# Mutations in a nanobody designed against a copper-binding protein

Target, a copper-binding protein or one domain of it: MKLRYSFCVSLLVCLLASQWVAADDITRRATRLEPLELNAADGFSIKRYELEAGVYYRWRIQSDGLEEYKLLAPDFFRESWIDQVVVEGLEVKPMGLHAVEFDRSGQMDVWFVTIRPGTYPFYIEGLERQGFSGEFVVK

Starting nanobody (VHH): QVQLVESGGGLVQVGGSLRLSCVVSGSVSDVDNIGWYRQAPGKRREMVADIYSDGDTLYAGSVKGRFTISRDNAKKTSYLQMNNVKPEDTGVYYCRLYAGSFYWGQGTQVTVSS

A model of the two together, with the target as the first chain:
């Protein structure tokens, strides 16, 4: 084994790496979407996500903190299993999701499985015409 | 005070390689991600690559297979290895760190010449 001995220093690194790889088996089940940036000047950084039904996704949403952003996707959230919302390493396990709201700069992760194909809008309440309107296309 | 300093930018020929570094100084804990962003003249700043605390990575489609992001936590440094560069890779490259707040570097210019 080449690990084998370059291995002894590599063994320390590879023990860390093999633990890291083992942890990654769980995270490899989730597809990480390109983060959605909320920018007061530019609106949404991504206006269209193409998804597959039955796939487990992590949706990272990041706010510049220059507006109050209430993100809505009511049809999408109703048609998805919301596994968790993660804020600052804290996990919320909701029975459903209506909105996520940013009153300051920061990020949230929404982990979900989408179930029903369709096209589902997402938007910032009251700022739709300022570049804060987009869609999930689920196949 | 948290500061991010990019280095390694410059002139590179089409098809060539360049390695950018981002050194994080100051006291920061619970770093969630370190990313690289770029801005070409007249365009909005876009994500290039992101690396998470668990070592997982994410790349923009335009750079997949050509760029590699890495981090060295002991040196508090992120690297962006840029291989097989194209003219559209020209721009100012920024490092960004998230740890409860967003921190940005000043940027380093990359110019791809034909």

The site spanned the target's strand residues Glu37, Arg58, Arg60, Gln62 and Gln107 and loop residues Arg32, Glu34, Pro35 and Glu88, among others. All three nanobody CDRs and part of the framework touched it. Numbering is sequential along each chain and follows no antibody scheme.

No affinities were measured; all structures and outcomes here are computed predictions. Each mutant was made from, and compared with, the parent sequence, meaning the best design up to that point. Mutations were always in the binder.

1. Asp56Glu produced no predicted change in binding. In CDR2, Asp56 had packed against target Arg32 and formed a salt bridge with it. The longer glutamate kept only the packing, and the parent sequence was retained.

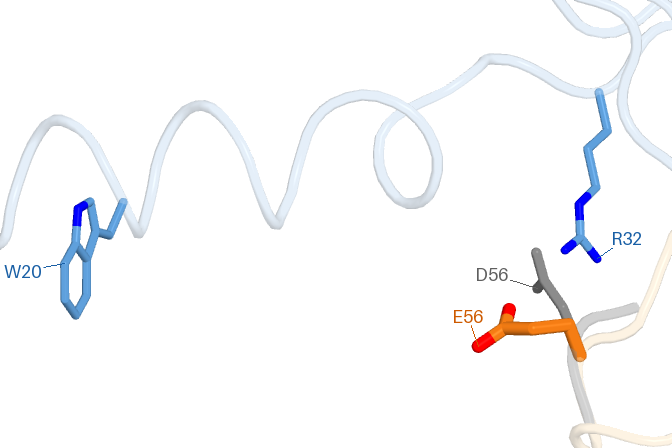
Asp56Glu near target Trp20 and Arg32, with the old side chain gray, the new one orange and target residues blue. In every panel, a dashed line is a polar contact in that particular model; the text counts only contacts that most of the models share.

2. With Phe102Leu, predicted affinity was severely compromised. The CDR3 phenylalanine had rested on target Gln62 and Gly106, and the mutant could not be placed reliably on the target. A flat ring probably covered this surface better than a smaller, branched chain. Phe102 was kept.

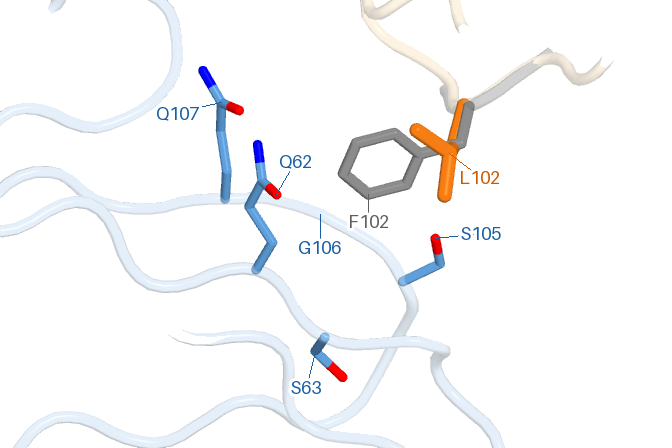
Phe102Leu laid onto the parent's pose, with target Gln62, Gly106 and neighbors.

3. The Asp54Tyr mutant was predicted to be strongly affinity-reducing. It removed a CDR2 salt bridge to target Arg32 and gave no dependable model of the complex. Lost charge, added bulk or both may have been responsible. It was discarded.

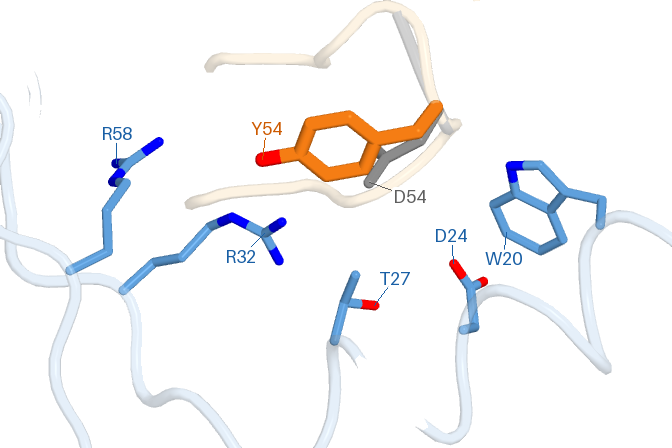
Asp54Tyr laid onto the parent's pose, with target residues including Arg32 and Arg58.

4. Asp54Glu + Arg96Leu increased predicted binding. Glu54 preserved the salt bridge to target Arg32. In CDR3, Arg96 had formed a salt bridge with target Glu37 and a hydrogen bond with Gln62, whereas leucine only grazed Gln62. Binder Asn33 and Arg44 gained hydrogen bonds to target Arg60 and the Gly43 backbone, respectively, while binder Asp32, Asp56 and Leu58 each lost a contact. Neither mutation could be credited alone, and the double mutant became the parent sequence.

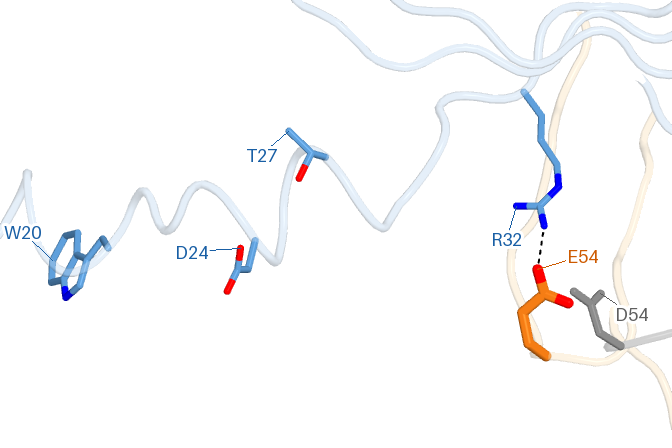
Asp54Glu with target Trp20, Asp24, Thr27 and Arg32.

5. With Leu96Ile, predicted affinity fell sharply. Leucine had made only marginal contact with target Gln62, yet its isomer left the binding pose uncertain. Contacts did not explain this, although branching next to the backbone may have disturbed CDR3. Leu96 stayed.

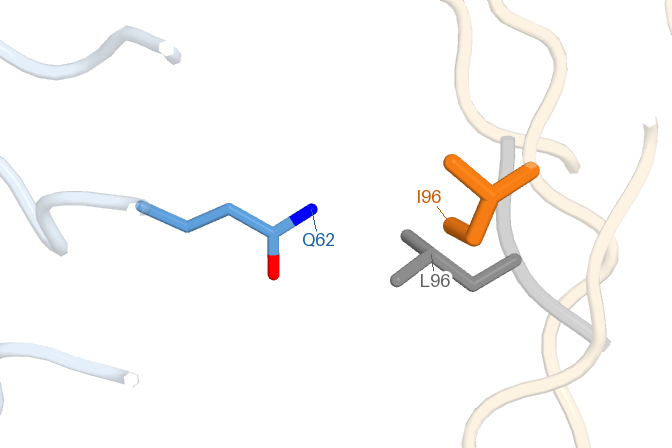
Leu96Ile beside target Gln62.

6. The Tyr52Glu mutant was modelled as affinity-enhancing. This CDR2 tyrosine had packed on target Arg32 and Arg58 and hydrogen-bonded to the latter. Glutamate formed salt bridges with both, and with Arg60 too, suggesting that the cluster preferred a negative charge to a ring. Binder Tyr98 gained a hydrogen bond to the target Gln107 backbone, while binder Asn33 and Glu54 lost their links to target Arg60 and Arg32, respectively. The mutation was carried forward.

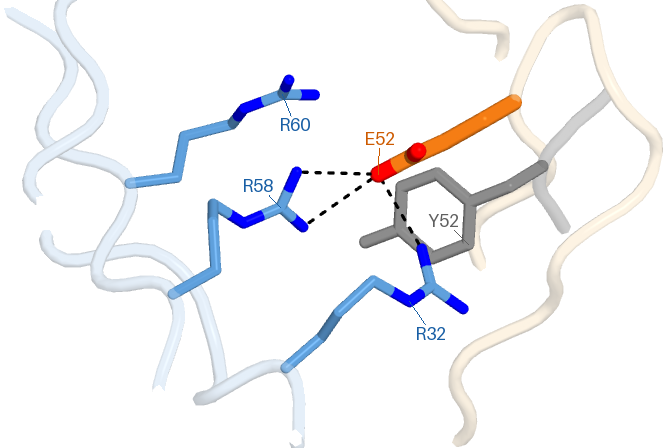
Tyr52Glu with target Arg32, Arg58 and Arg60.

7. Asp56Glu, on this new parent sequence, left predicted binding about the same. Aspartate had only packed on target Arg32 here, and glutamate added a salt bridge. The extra pairing brought no evident benefit, so Asp56 remained.

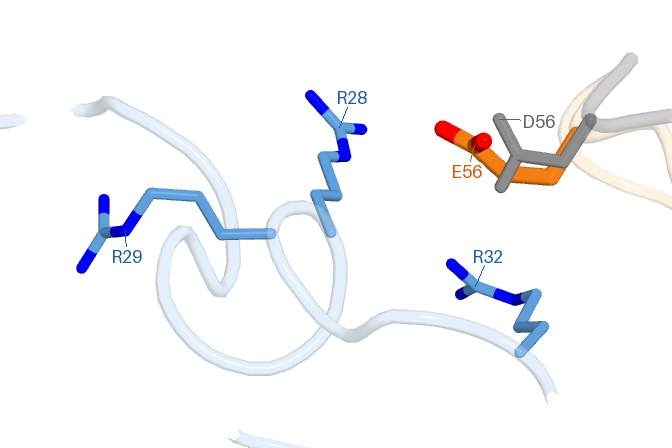
Asp56Glu with target Arg28, Arg29 and Arg32.

8. With Asp50Ser + Phe102Leu, predicted affinity was greatly reduced. Asp50 in CDR2 had no stable target contact, while Phe102 had lain against target Gln62 and Gly106. No reliable pose emerged. Phe102Leu alone had done the same in mutant 2, so the serine's effect was unknown. Neither was kept.

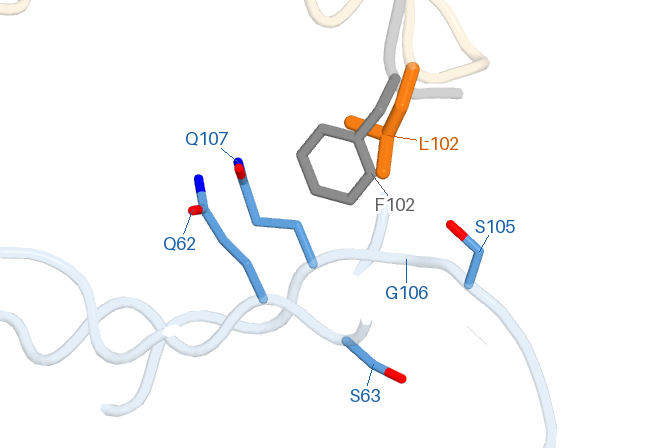
Phe102Leu laid onto the parent's pose, with target Gln62, Ser63, Ser105, Gly106 and Gln107.

9. The Leu96Met mutant was predicted to be strongly affinity-enhancing. Leucine had no lasting target contact in this parent, and methionine only brushed target Gln62. The gains lay elsewhere: binder Asp32 and Asn33 in CDR1 hydrogen-bonded to target Gln107, and framework Arg45 formed a salt bridge with target Glu37. A flexible, unbranched, neutral chain may have let the surrounding residues settle better. This became the parent sequence.

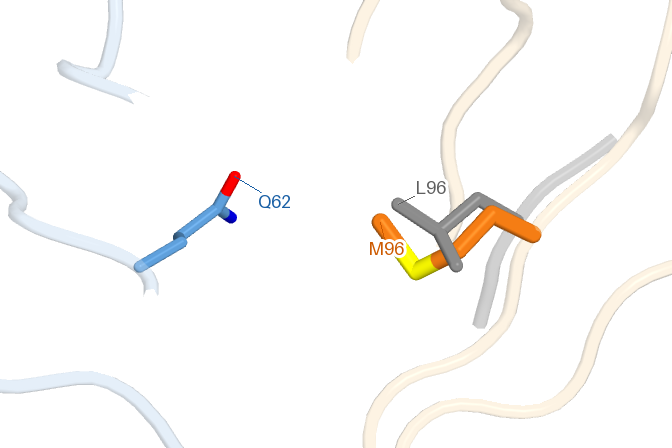
Leu96Met beside target Gln62.

10. Asp56Glu, now alongside Met96, made no appreciable difference to predicted binding. Both acids packed on target Arg32 and formed a salt bridge with it, suggesting that chain length mattered little here. The parent sequence was retained.

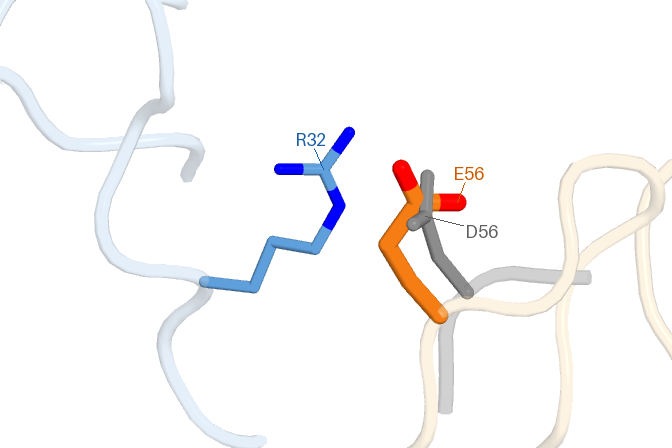
Asp56Glu beside target Arg32.

11. With Leu58Ile, predicted affinity was essentially unaltered. The CDR2 leucine had packed on target Arg32 and Pro35, and isoleucine reached Glu34 as well. Binder Arg44 gained a salt bridge to target Asp42, while binder Arg45 lost its bridge to target Glu37. Either hydrophobic isomer appeared to fit, and Leu58 was kept.

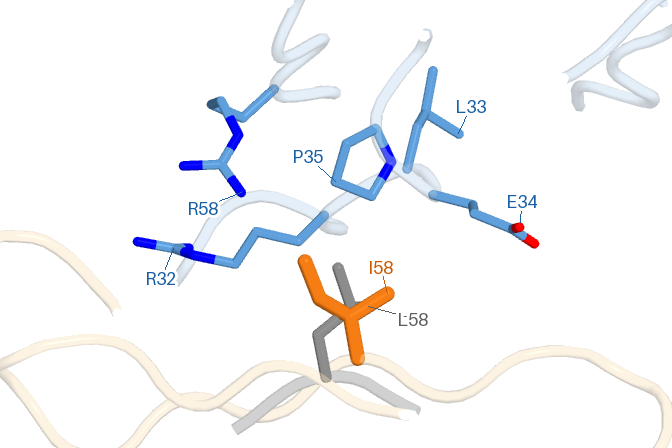
Leu58Ile with target Arg32, Glu34, Pro35 and neighbors.

12. The Asn33Asp mutant was modelled as affinity-reducing. Asparagine had hydrogen-bonded to target Arg60 and Gln107. Aspartate kept the Gln107 bond and formed a salt bridge with Arg60, so contacts alone did not account for the decline. With binder Asp32 and Glu52 already on Arg60, another acid may have crowded like charges together. Asn33 stayed.

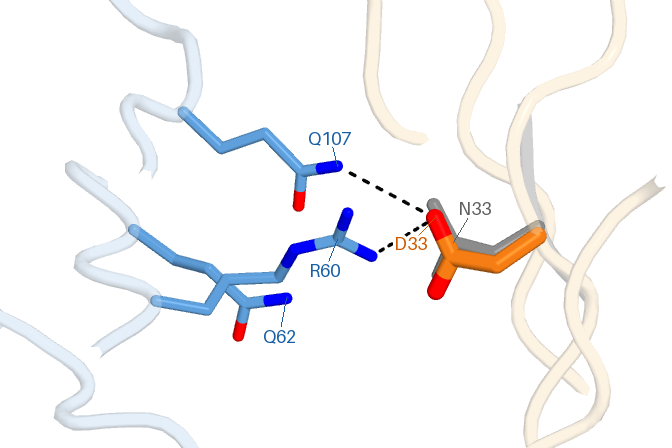
Asn33Asp with target Arg60, Gln62 and Gln107.

13. Glu52Gln caused a large decrease in predicted binding. The salt bridges to target Arg32, Arg58 and Arg60 gave way to a hydrogen bond with Arg58. Since glutamine is nearly the same shape as glutamate, the loss pointed to the importance of charge. The mutant was discarded.

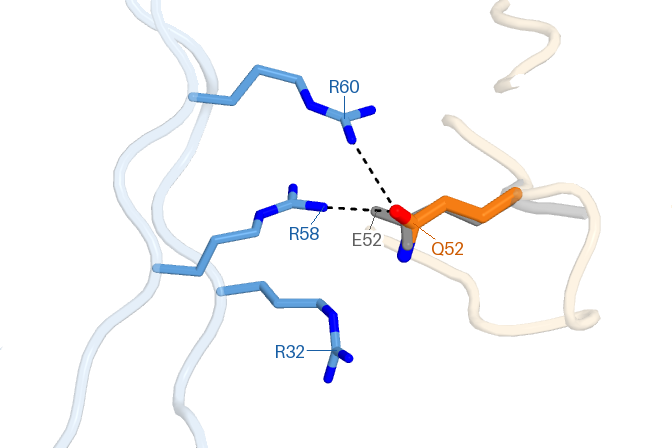
Glu52Gln with target Arg32, Arg58 and Arg60.

14. With Ile34Val + Glu54Asp, predicted affinity was about level with the parent's. Neither side chain at CDR1 position 34 engaged the target. Asp54 formed a salt bridge to target Arg32 that Glu54 had lacked in this parent. Binder Asp56 gained one to target Arg29, while binder Asp32 lost its hydrogen bond to target Gln107. Neither mutation was carried forward.

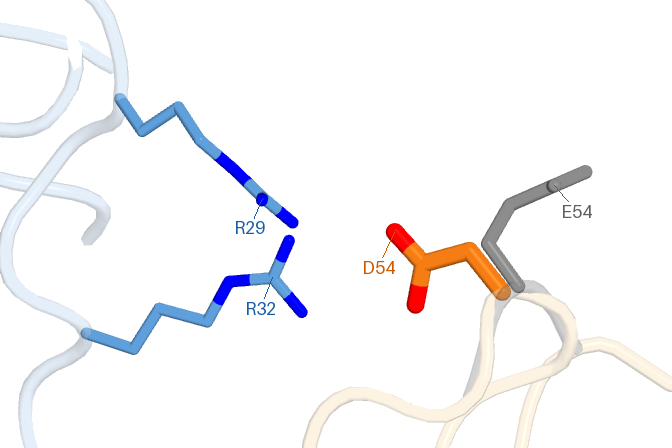
Glu54Asp with target Arg29 and Arg32.

15. The Glu52Asp mutant was predicted to be strongly affinity-reducing. Aspartate retained the charge but lost the salt bridges to all three target arginines, only skimming Arg32 and Arg58. Binder Asp32 and Arg45 also lost their links to target Gln107 and Glu37, respectively. The shorter chain apparently could not reach into the cluster, and Glu52 was kept.

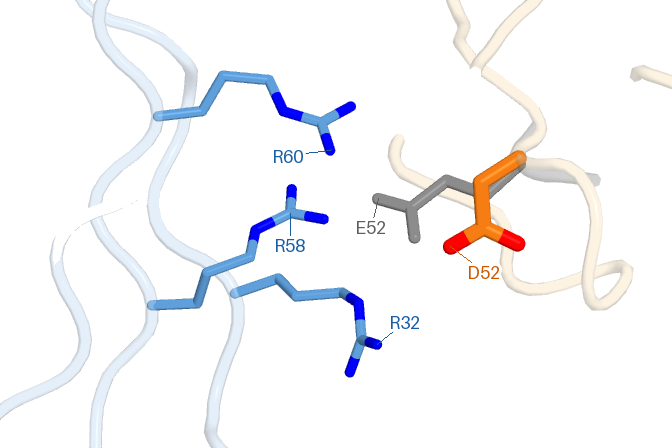
Glu52Asp with target Arg32, Arg58 and Arg60.

16. Leu58Asn lowered predicted binding substantially. Packing on target Arg32 and Pro35 was replaced by glancing contact with Arg32 and Arg58. Framework Tyr37 gained a hydrogen bond to target Gln62, and framework Met47 packed on target Pro35, but these evidently did not make up for losing the hydrophobic side chain. Leu58 remained.

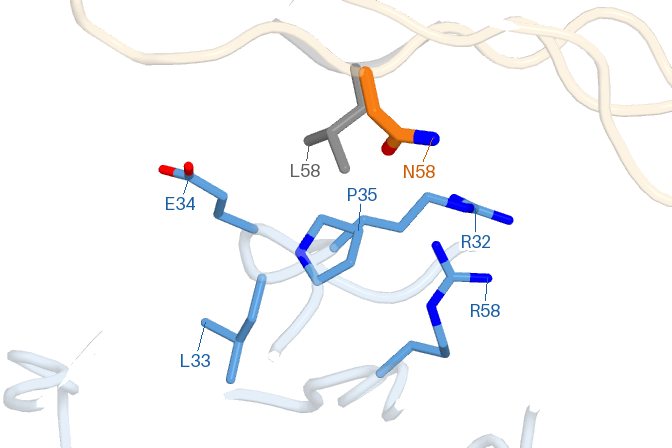
Leu58Asn with target Arg32, Pro35, Arg58 and neighbors.

17. With Ile34Val alone, predicted affinity was effectively unchanged. Neither residue held a contact with the target, and binder Asp56 exchanged its salt bridge to target Arg32 for one to Arg29. Removing a methyl group here seemed to be tolerated, and the parent sequence stood.

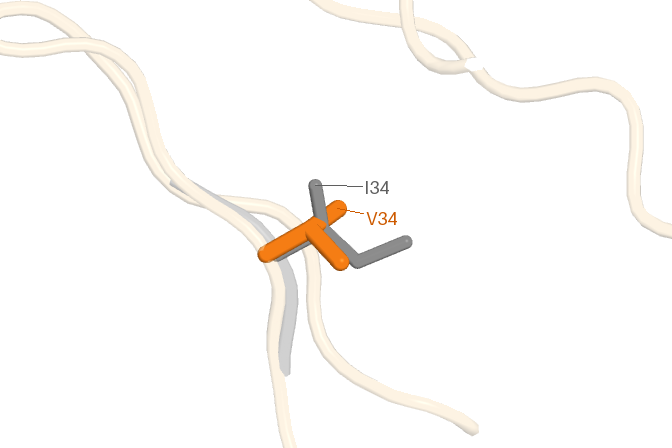
Ile34Val, with no target residue close enough to be drawn.

18. The Leu58Asp mutant was modelled as strongly affinity-reducing. Aspartate still packed on target Arg32 but lost Pro35, and the pose shifted. Binder Met47 moved from target Glu34 to Pro35, and binder Asp32 lost its bond to target Gln107. Binder Asp50 and Tyr37 gained links to target Arg60 and Gln62, respectively. As with asparagine, a polar group seemed ill-suited to this patch, and the mutant was discarded.

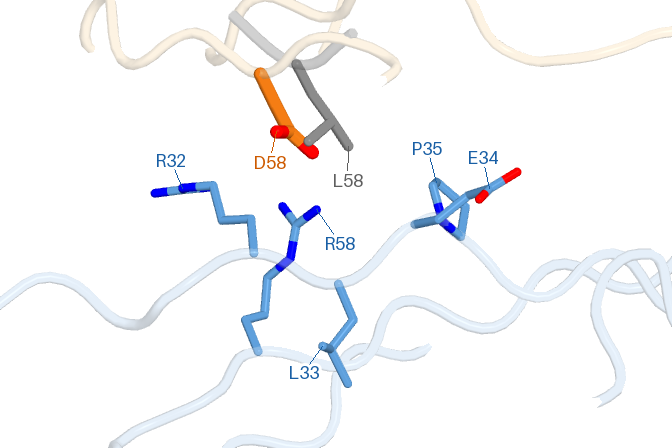
Leu58Asp with target Arg32, Glu34, Pro35 and neighbors.

The best design overall was mutant 9, which differed from the start by Tyr52Glu + Asp54Glu + Arg96Met. Its predicted binding was far better than that of the starting nanobody, and its interface was modelled with confidence.

Final sequence: QVQLVESGGGLVQVGGSLRLSCVVSGSVSDVDNIGWYRQAPGKRREMVADIESEGDTLYAGSVKGRFTISRDNAKKTSYLQMNNVKPEDTGVYYCMLYAGSFYWGQGTQVTVSS

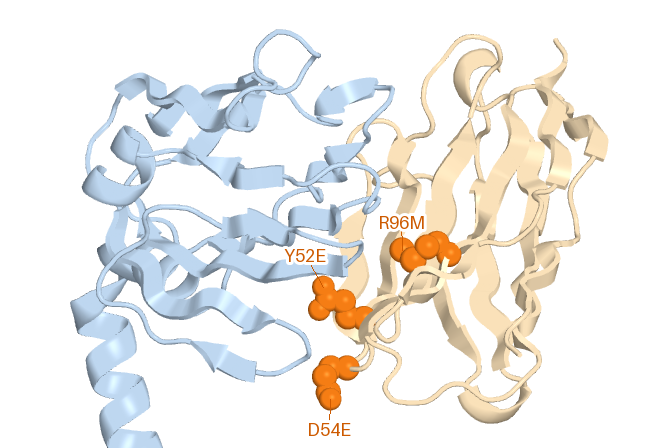
The final complex, with the target pale blue, the binder pale orange and side chains that differ from the start as orange spheres.

Against this target, the predictions favored glutamate at binder position 52, with both the charge and the reach to engage target Arg32, Arg58 and Arg60. They also favored leucine or isoleucine at 58 over target Pro35, phenylalanine at 102 against target Gln62 and Gly106, and methionine at 96, despite its slight direct contact. Either acid served at 54 and 56, near target Arg32.

Binder Asp32 and a neutral Asn33 held target Arg60 and Gln107. Binder Tyr98 contacted target Glu88, Gly106 and Gln107, while framework Arg44, Arg45 and Met47 met target Asp42–Ser45, Glu37 and Glu34, respectively. Of these binder residues, only Asn33 was varied.

The predictions disfavored a shorter or uncharged residue at 52, small polar residues at 58, tyrosine at 54, isoleucine at 96 and leucine at 102. Although the site was rich in arginine, they also disfavored an extra acid at 33, even one that formed a salt bridge.